# Mutating a helical minibinder against the UPF0102 protein HHL09_03200

The surface this binder covered on HHL09_03200, a UPF0102 protein from Verrucomicrobiales, took in the end of a helix, the loop after it and the neighbouring strands. It presented leucines and aromatic side chains, with some basic residues alongside. The binder was a helical protein of 67 residues. Every structure and binding outcome described here was computed rather than measured.

Target sequence: MTAEGAGIGSAAIGVLGEKIARAWLTANGAKVIYRNFKGPMGGEVDIVAREGKLLLFTEVKTRRAGGLGRPLDAVGREKERLIERGANAWLRLLGTREIPWRFDVIEVILTHGEKPVVRRVENAF

Starting binder: QRTEEELIRIFARLRAIAREMGISILKGIEIIEAIFSEFGVEELSSMSYEEFKRFVLERARRYLRRQ

In the starting model, the binder's first two helices formed most of the interface, with a small contribution from the third. Each step mutated the best design so far.

## Step 1: L7I

With L7I, predicted engagement with the target faded. Leu7, on binder helix 1, had rested against the target's Tyr34 and Phe37, whereas the isoleucine variant could not be placed with confidence. Branching next to the backbone may have suited the helix or the rings less well, but there was no reliable geometry to check. Leucine stayed.

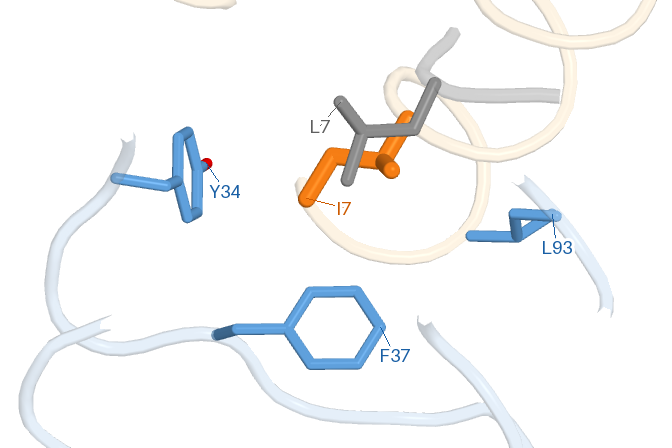
L7I near target Tyr34, Phe37 and Leu93, with the old side chain in gray, the new one in orange and target residues in blue. These views use one predicted model apiece and draw its polar contacts as dashes; a bond that most other predictions lack is treated as absent in the text.

## Step 2: E33N

Carrying E33N, the binder was expected to bind less strongly. Glu33, on helix 2, had formed a salt bridge with target Arg50 and lain against Lys31. Asparagine is shorter and neutral, so the missing charge pair was a plausible cause, although the variant's position on the target was uncertain. The starting design was kept.

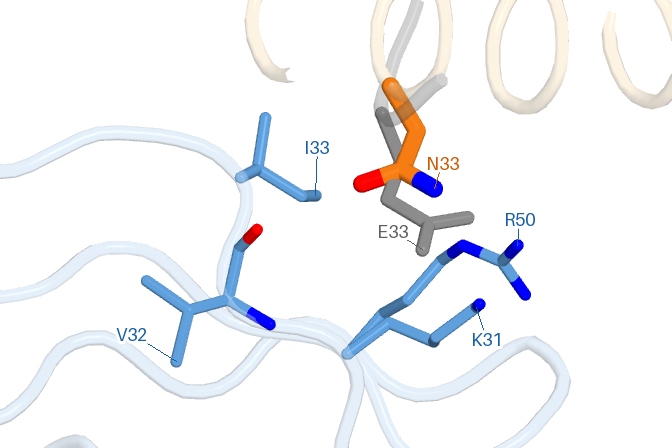
E33N beside target Lys31, Val32, Ile33 and Arg50.

## Step 3: E4F

The modelled interaction of the E4F variant gained a great deal of strength over the starting design. Glu4, early in helix 1, had only grazed target Pro40. The phenylalanine settled among Phe37, Gly39, Pro40, Ala89 and Leu93, bridging the target's strand and helix. Binder Leu7 also reached Leu93, while Leu26 let go of target Ile99. Burying a ring in this largely nonpolar patch probably explained the gain, and E4F was carried forward.

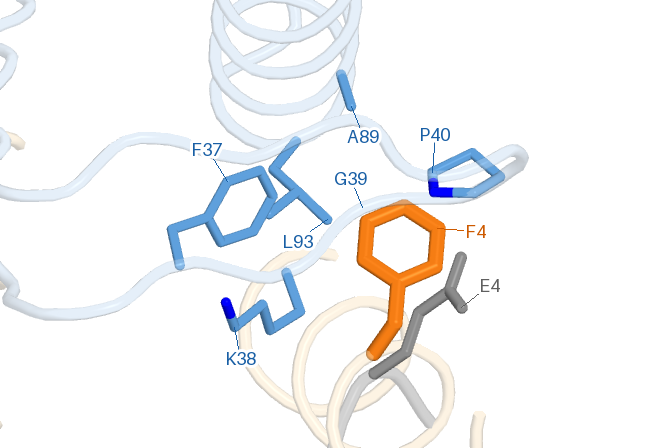
E4F with target Phe37, Gly39, Pro40, Ala89 and Leu93.

## Step 4: T3M/F36S

Predicted engagement fell sharply with T3M/F36S. Binder position 3 merely brushed target Tyr34 as either threonine or methionine. Phe36 on helix 2, however, had leaned on that tyrosine, and serine made no lasting contact with the target. The lost aromatic packing seemed the likelier cause, but the mutations were not tested separately, and neither was kept.

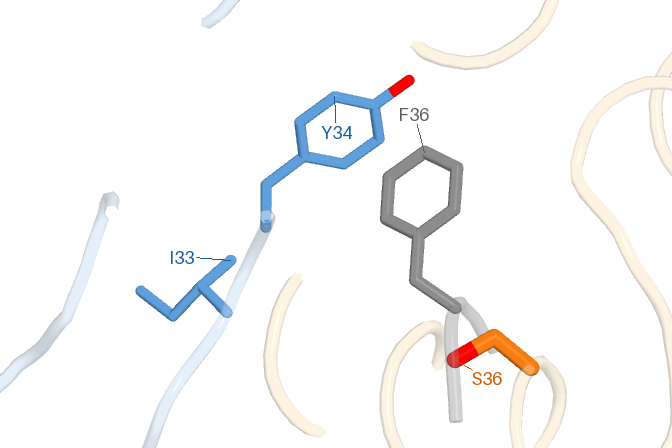
The F36S mutation near target Ile33 and Tyr34.

## Step 5: F4V

Once given F4V, the binder was predicted to bind far less strongly. Of the target patch that Phe4 had covered, valine reached only Pro40, and binder Leu7 lost its contact with target Leu93. Being hydrophobic was apparently not enough here without the reach and broad face of a ring. Phe4 remained.

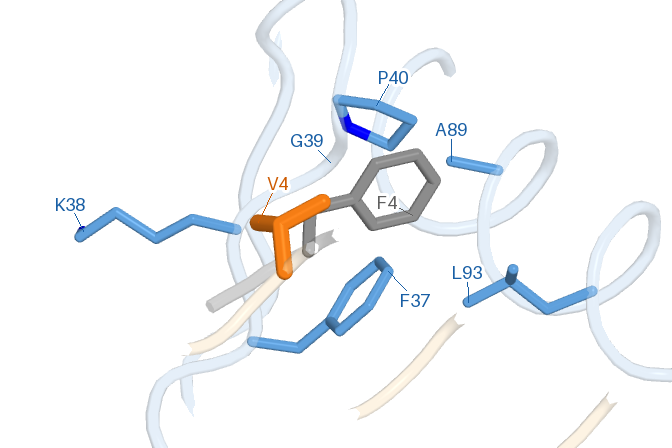
F4V against target Phe37, Gly39, Pro40, Ala89 and Leu93.

## Step 6: L7Y

The computed interaction of the L7Y variant lost much of its strength against the best design so far. Tyrosine kept leucine's contacts with target Tyr34, Phe37 and Leu93, and even added a hydrogen bond to Tyr34. Further along helix 1, though, Ile8 came away from target Leu93, and Phe11 and Arg15 from Leu94. The larger ring may have propped the helix off the surface. Together with L7I, this suggested a site fitted to the shape of leucine, which was retained.

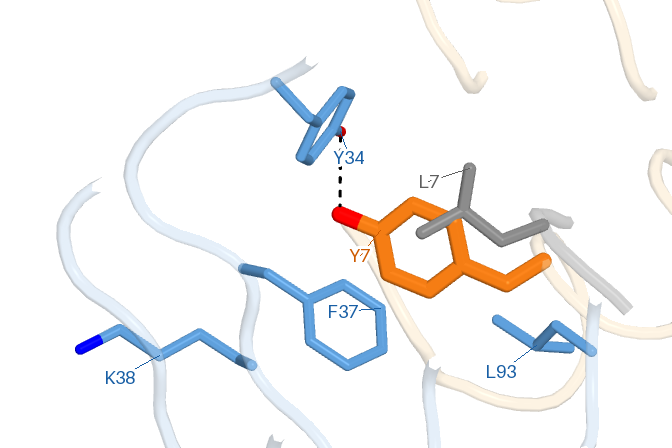
L7Y among target Tyr34, Phe37, Lys38 and Leu93.

## Step 7: F4V/E33W

The F4V/E33W variant's predicted engagement dropped steeply, and no dependable bound arrangement emerged. The pair removed both the Phe4 ring and the salt bridge from binder Glu33 to target Arg50. F4V alone had been very costly but still gave a defined complex, so tryptophan may have added to the disruption. Both mutations were discarded.

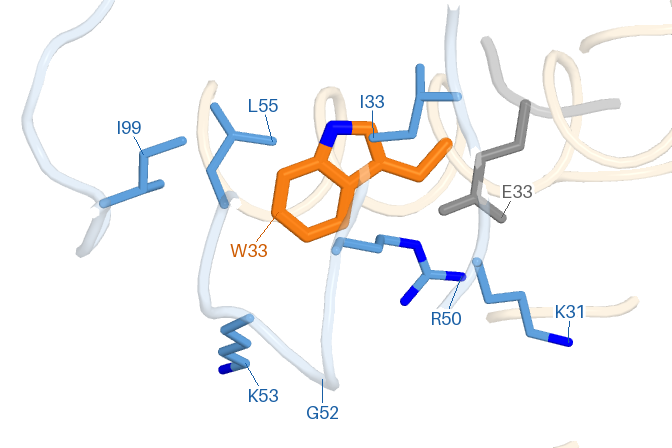
The E33W mutation with nearby target residues, including Lys31, Ile33 and Arg50.

## Step 8: L26F/E33K

With L26F/E33K, the binder was expected to hold the target much more weakly. On helix 2, Leu26 had touched target Lys53, and phenylalanine extended this to Arg50 and Ile99. Lys33 gave up the salt bridge and met only target Val32, although binder Glu30 now paired with target Lys31. Placing a positive charge near Lys31 and Arg50 looked unfavorable, but this step alone could not apportion the loss. The pair was not adopted.

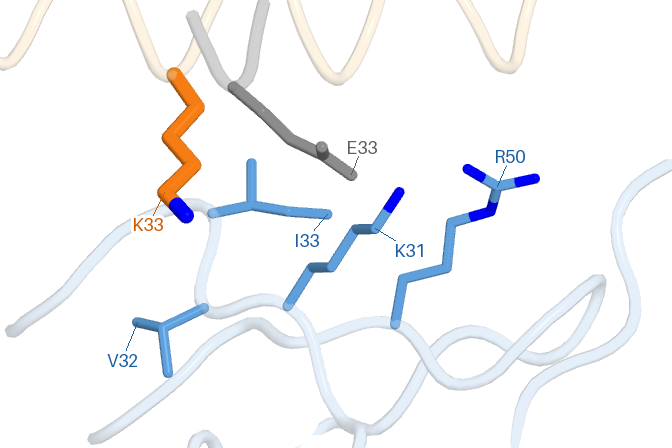
The E33K mutation beside target Lys31, Val32, Ile33 and Arg50.

## Step 9: F11G/L26Q

The modelled interaction of F11G/L26Q was far weaker than that of the best design so far. Binder Phe11 had covered Trp90, Leu93 and Leu94 on the target helix, and glycine scarcely reached Leu93. Gln26 made only glancing contact with target Arg50, Lys53 and Ile99. Glycine probably left a hydrophobic gap and loosened helix 1, though the glutamine's share was unknown. Neither went forward.

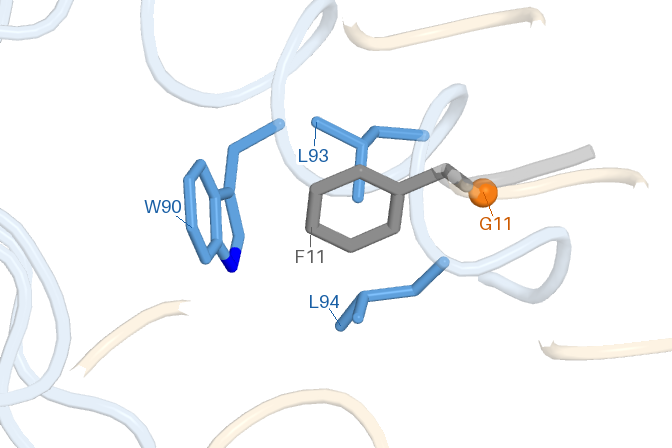
The F11G mutation facing target Trp90, Leu93 and Leu94.

## Step 10: R15M

Predicted engagement declined with R15M. Arg15, on helix 1, had donated a hydrogen bond to the backbone of target Leu93 and lain against Leu94. Methionine lost that bond and only skimmed Leu94. Backbone carbonyls at the end of a helix are often free to accept hydrogen bonds, which may be why arginine suited this spot. It stayed in place.

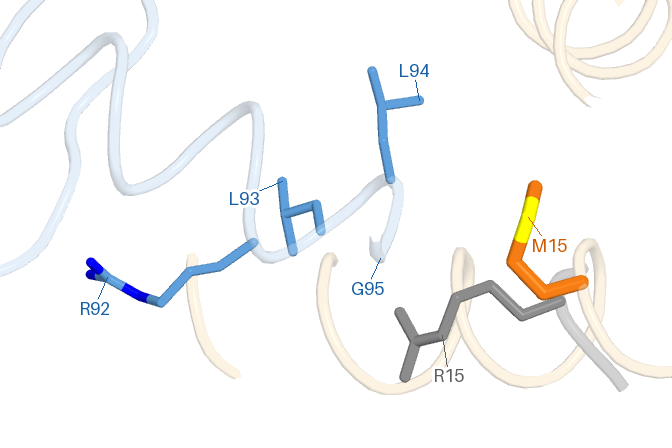
R15M near target Arg92, Leu93, Leu94 and Gly95.

## Step 11: E33F

After E33F, the binder was predicted to bind much less tightly. The phenylalanine touched the target's Ile33 but lost Lys31 and the salt bridge to Arg50. Every variant lacking binder Glu33 had now fared worse, consistent with this basic patch preferring an acidic partner to extra hydrophobic bulk. The best design so far still carried only E4F.

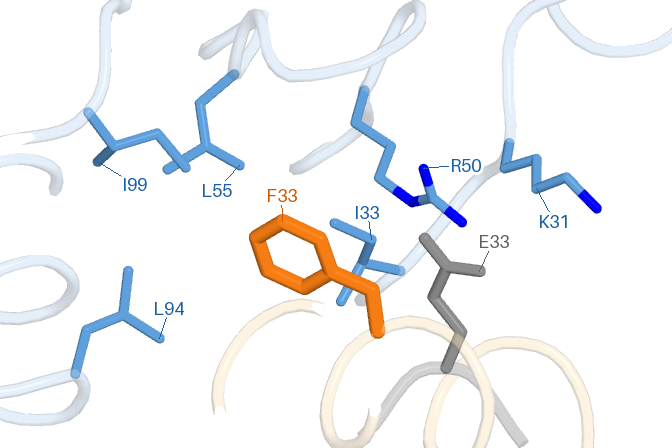
E33F with surrounding target residues, including Lys31, Ile33 and Arg50.

## Step 12: L26F

The computed interaction of the L26F variant gained strength over the best design so far. Phe26 kept leucine's contact with target Lys53 and also reached Ile99, presumably burying more nonpolar surface between those loops. L26F was carried forward. Its benefit alone also pointed to E33K as the source of the loss in step 8.

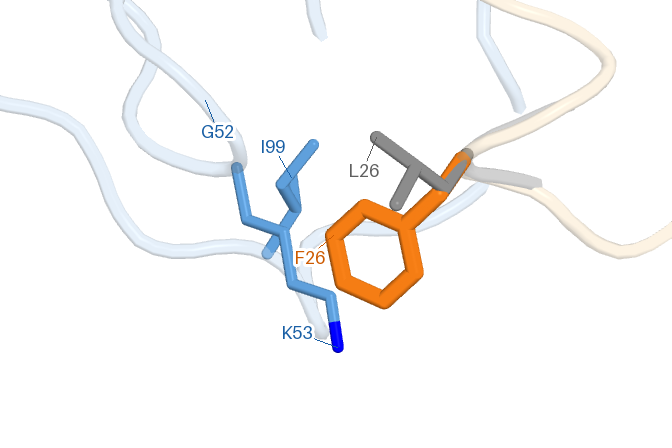
L26F beside target Gly52, Lys53 and Ile99.

## Step 13: I17T

The I17T variant's predicted engagement weakened. Neither isoleucine nor threonine at this helix 1 position made sustained contact with the target, so the interface did not explain the result. An effect on the binder's own fold was possible, and Ile17 was kept.

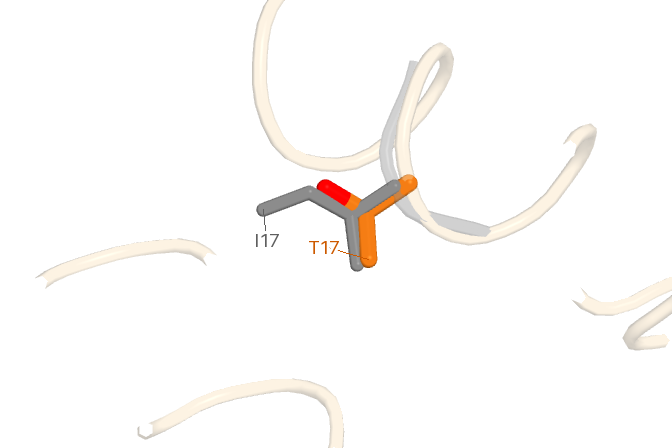
I17T on the binder, with no target residue near enough to draw.

## Step 14: R15Y

Bearing R15Y, the binder was expected to bind far more weakly. Arginine's hydrogen bond to the backbone of target Leu93 gave way to one from tyrosine to the backbone of Leu94, with the ring lying against that leucine. As methionine had also lost ground, the site seemed to favor arginine's charge and flexible reach to Leu93, for which another hydrogen bond was no substitute. Arg15 remained.

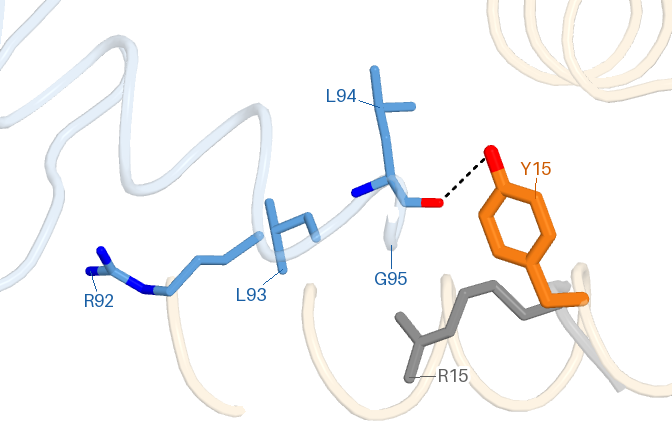
R15Y near target Arg92, Leu93, Leu94 and Gly95.

## Step 15: K27L/L64R

The modelled interaction of K27L/L64R was stronger than that of the best design so far. Position 27 on helix 2 and position 64 on helix 4 had no persistent target contact before or after, and the only interface change was that binder Leu7 left target Leu93. The contacts therefore offered no explanation, and neither mutation could be credited alone. Both were carried forward.

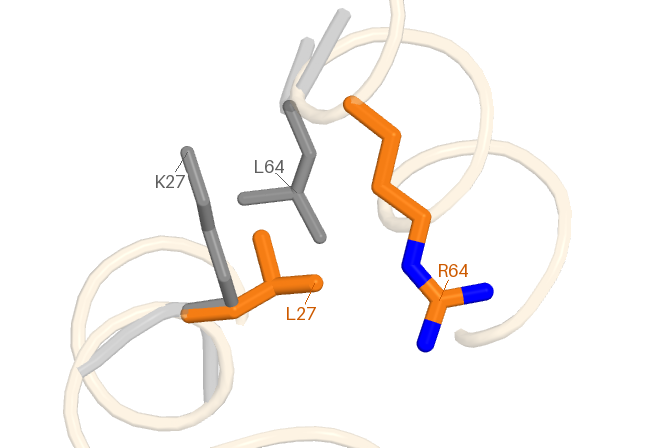
K27L/L64R on the binder, with no target residue close enough to show.

## Step 16: I25M

With I25M, predicted engagement diminished. Ile25, on helix 2, had sat against target Leu94, Thr96 and Ile99. Methionine kept Thr96 and Ile99 but exchanged Leu94 for Glu98. Trading a hydrophobic neighbour for a charged one, with a more flexible side chain, probably made for poorer packing. Isoleucine stayed.

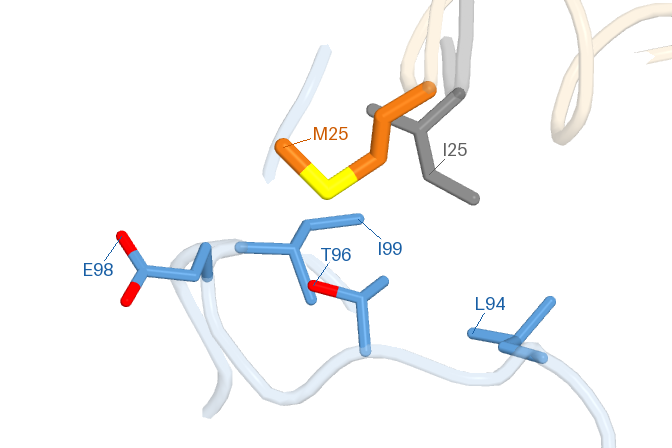
I25M among target Leu94, Thr96, Glu98 and Ile99.

## Step 17: I8E

With I8E, the binder was predicted to bind about as strongly as before. Both side chains lay against target Leu93 from helix 1. Glutamate may have supplied that contact through its methylenes while leaving its charge in solvent. With no clear gain, Ile8 was retained.

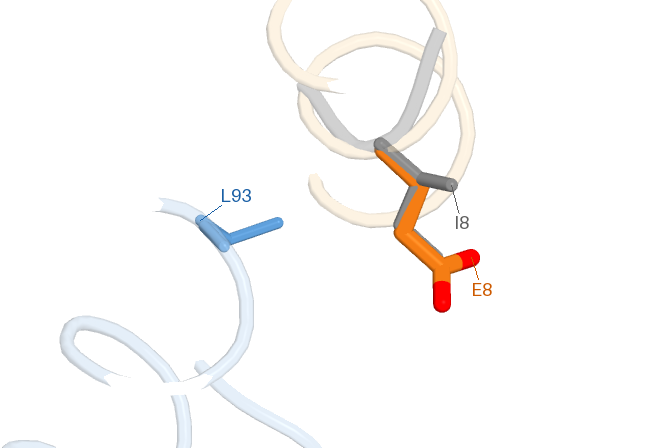
I8E next to target Leu93.

## Step 18: F26Y

The computed interaction of the F26Y variant roughly matched that of the best design so far. Tyrosine met the same target residues as phenylalanine, namely Lys53, Ile99 and Pro100, suggesting that the ring did the work and the hydroxyl added little. Phe26 was kept.

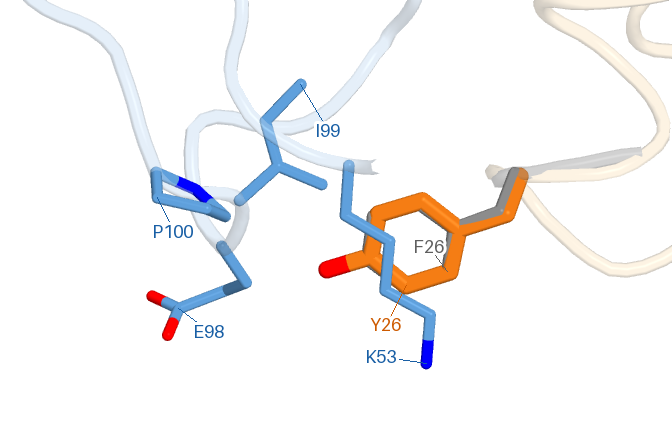
F26Y beside target Lys53, Glu98, Ile99 and Pro100.

## The resulting design: E4F/L26F/K27L/L64R

The best design overall carried E4F/L26F/K27L/L64R. It was predicted to bind far better than the starting binder, with a confidently modelled interface.

Final binder: QRTFEELIRIFARLRAIAREMGISIFLGIEIIEAIFSEFGVEELSSMSYEEFKRFVLERARRYRRRQ

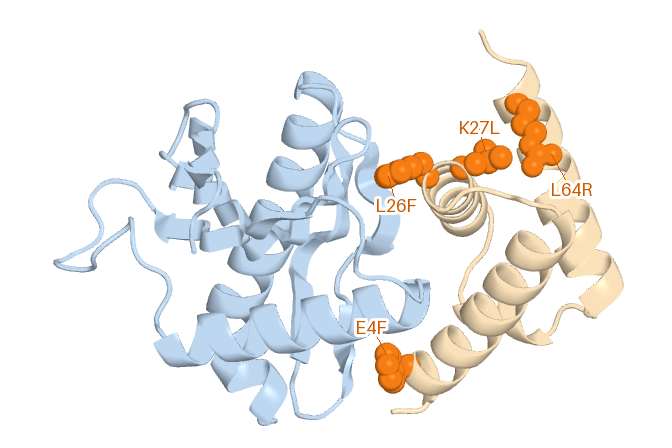
The whole final complex, with the target in pale blue, the binder in pale orange and the E4F/L26F/K27L/L64R side chains as orange spheres.

## What this target wanted from a binder

The predictions favored close hydrophobic cover of target Leu93 and Leu94 and the adjoining strand. On binder helix 1, that meant a large ring at position 4, leucine at 7 against target Tyr34 and Phe37, and probably phenylalanine at 11. On helix 2, it meant isoleucine at 25, phenylalanine or tyrosine at 26, and probably a ring at 36. Binder Ile29 and Val41 touched target Leu94 and Tyr34 respectively, but were never varied.

The favored polar residues were binder Arg15, bonded to the backbone of target Leu93, and binder Glu33, paired with target Arg50. Position 8 tolerated glutamate. The predictions argued against shrinking the interface rings, reshaping Leu7 or Ile25, and replacing Arg15 or Glu33, even where the substitute made a new contact. They also responded to residues away from the interface, so the rest of the binder could not be treated as inert.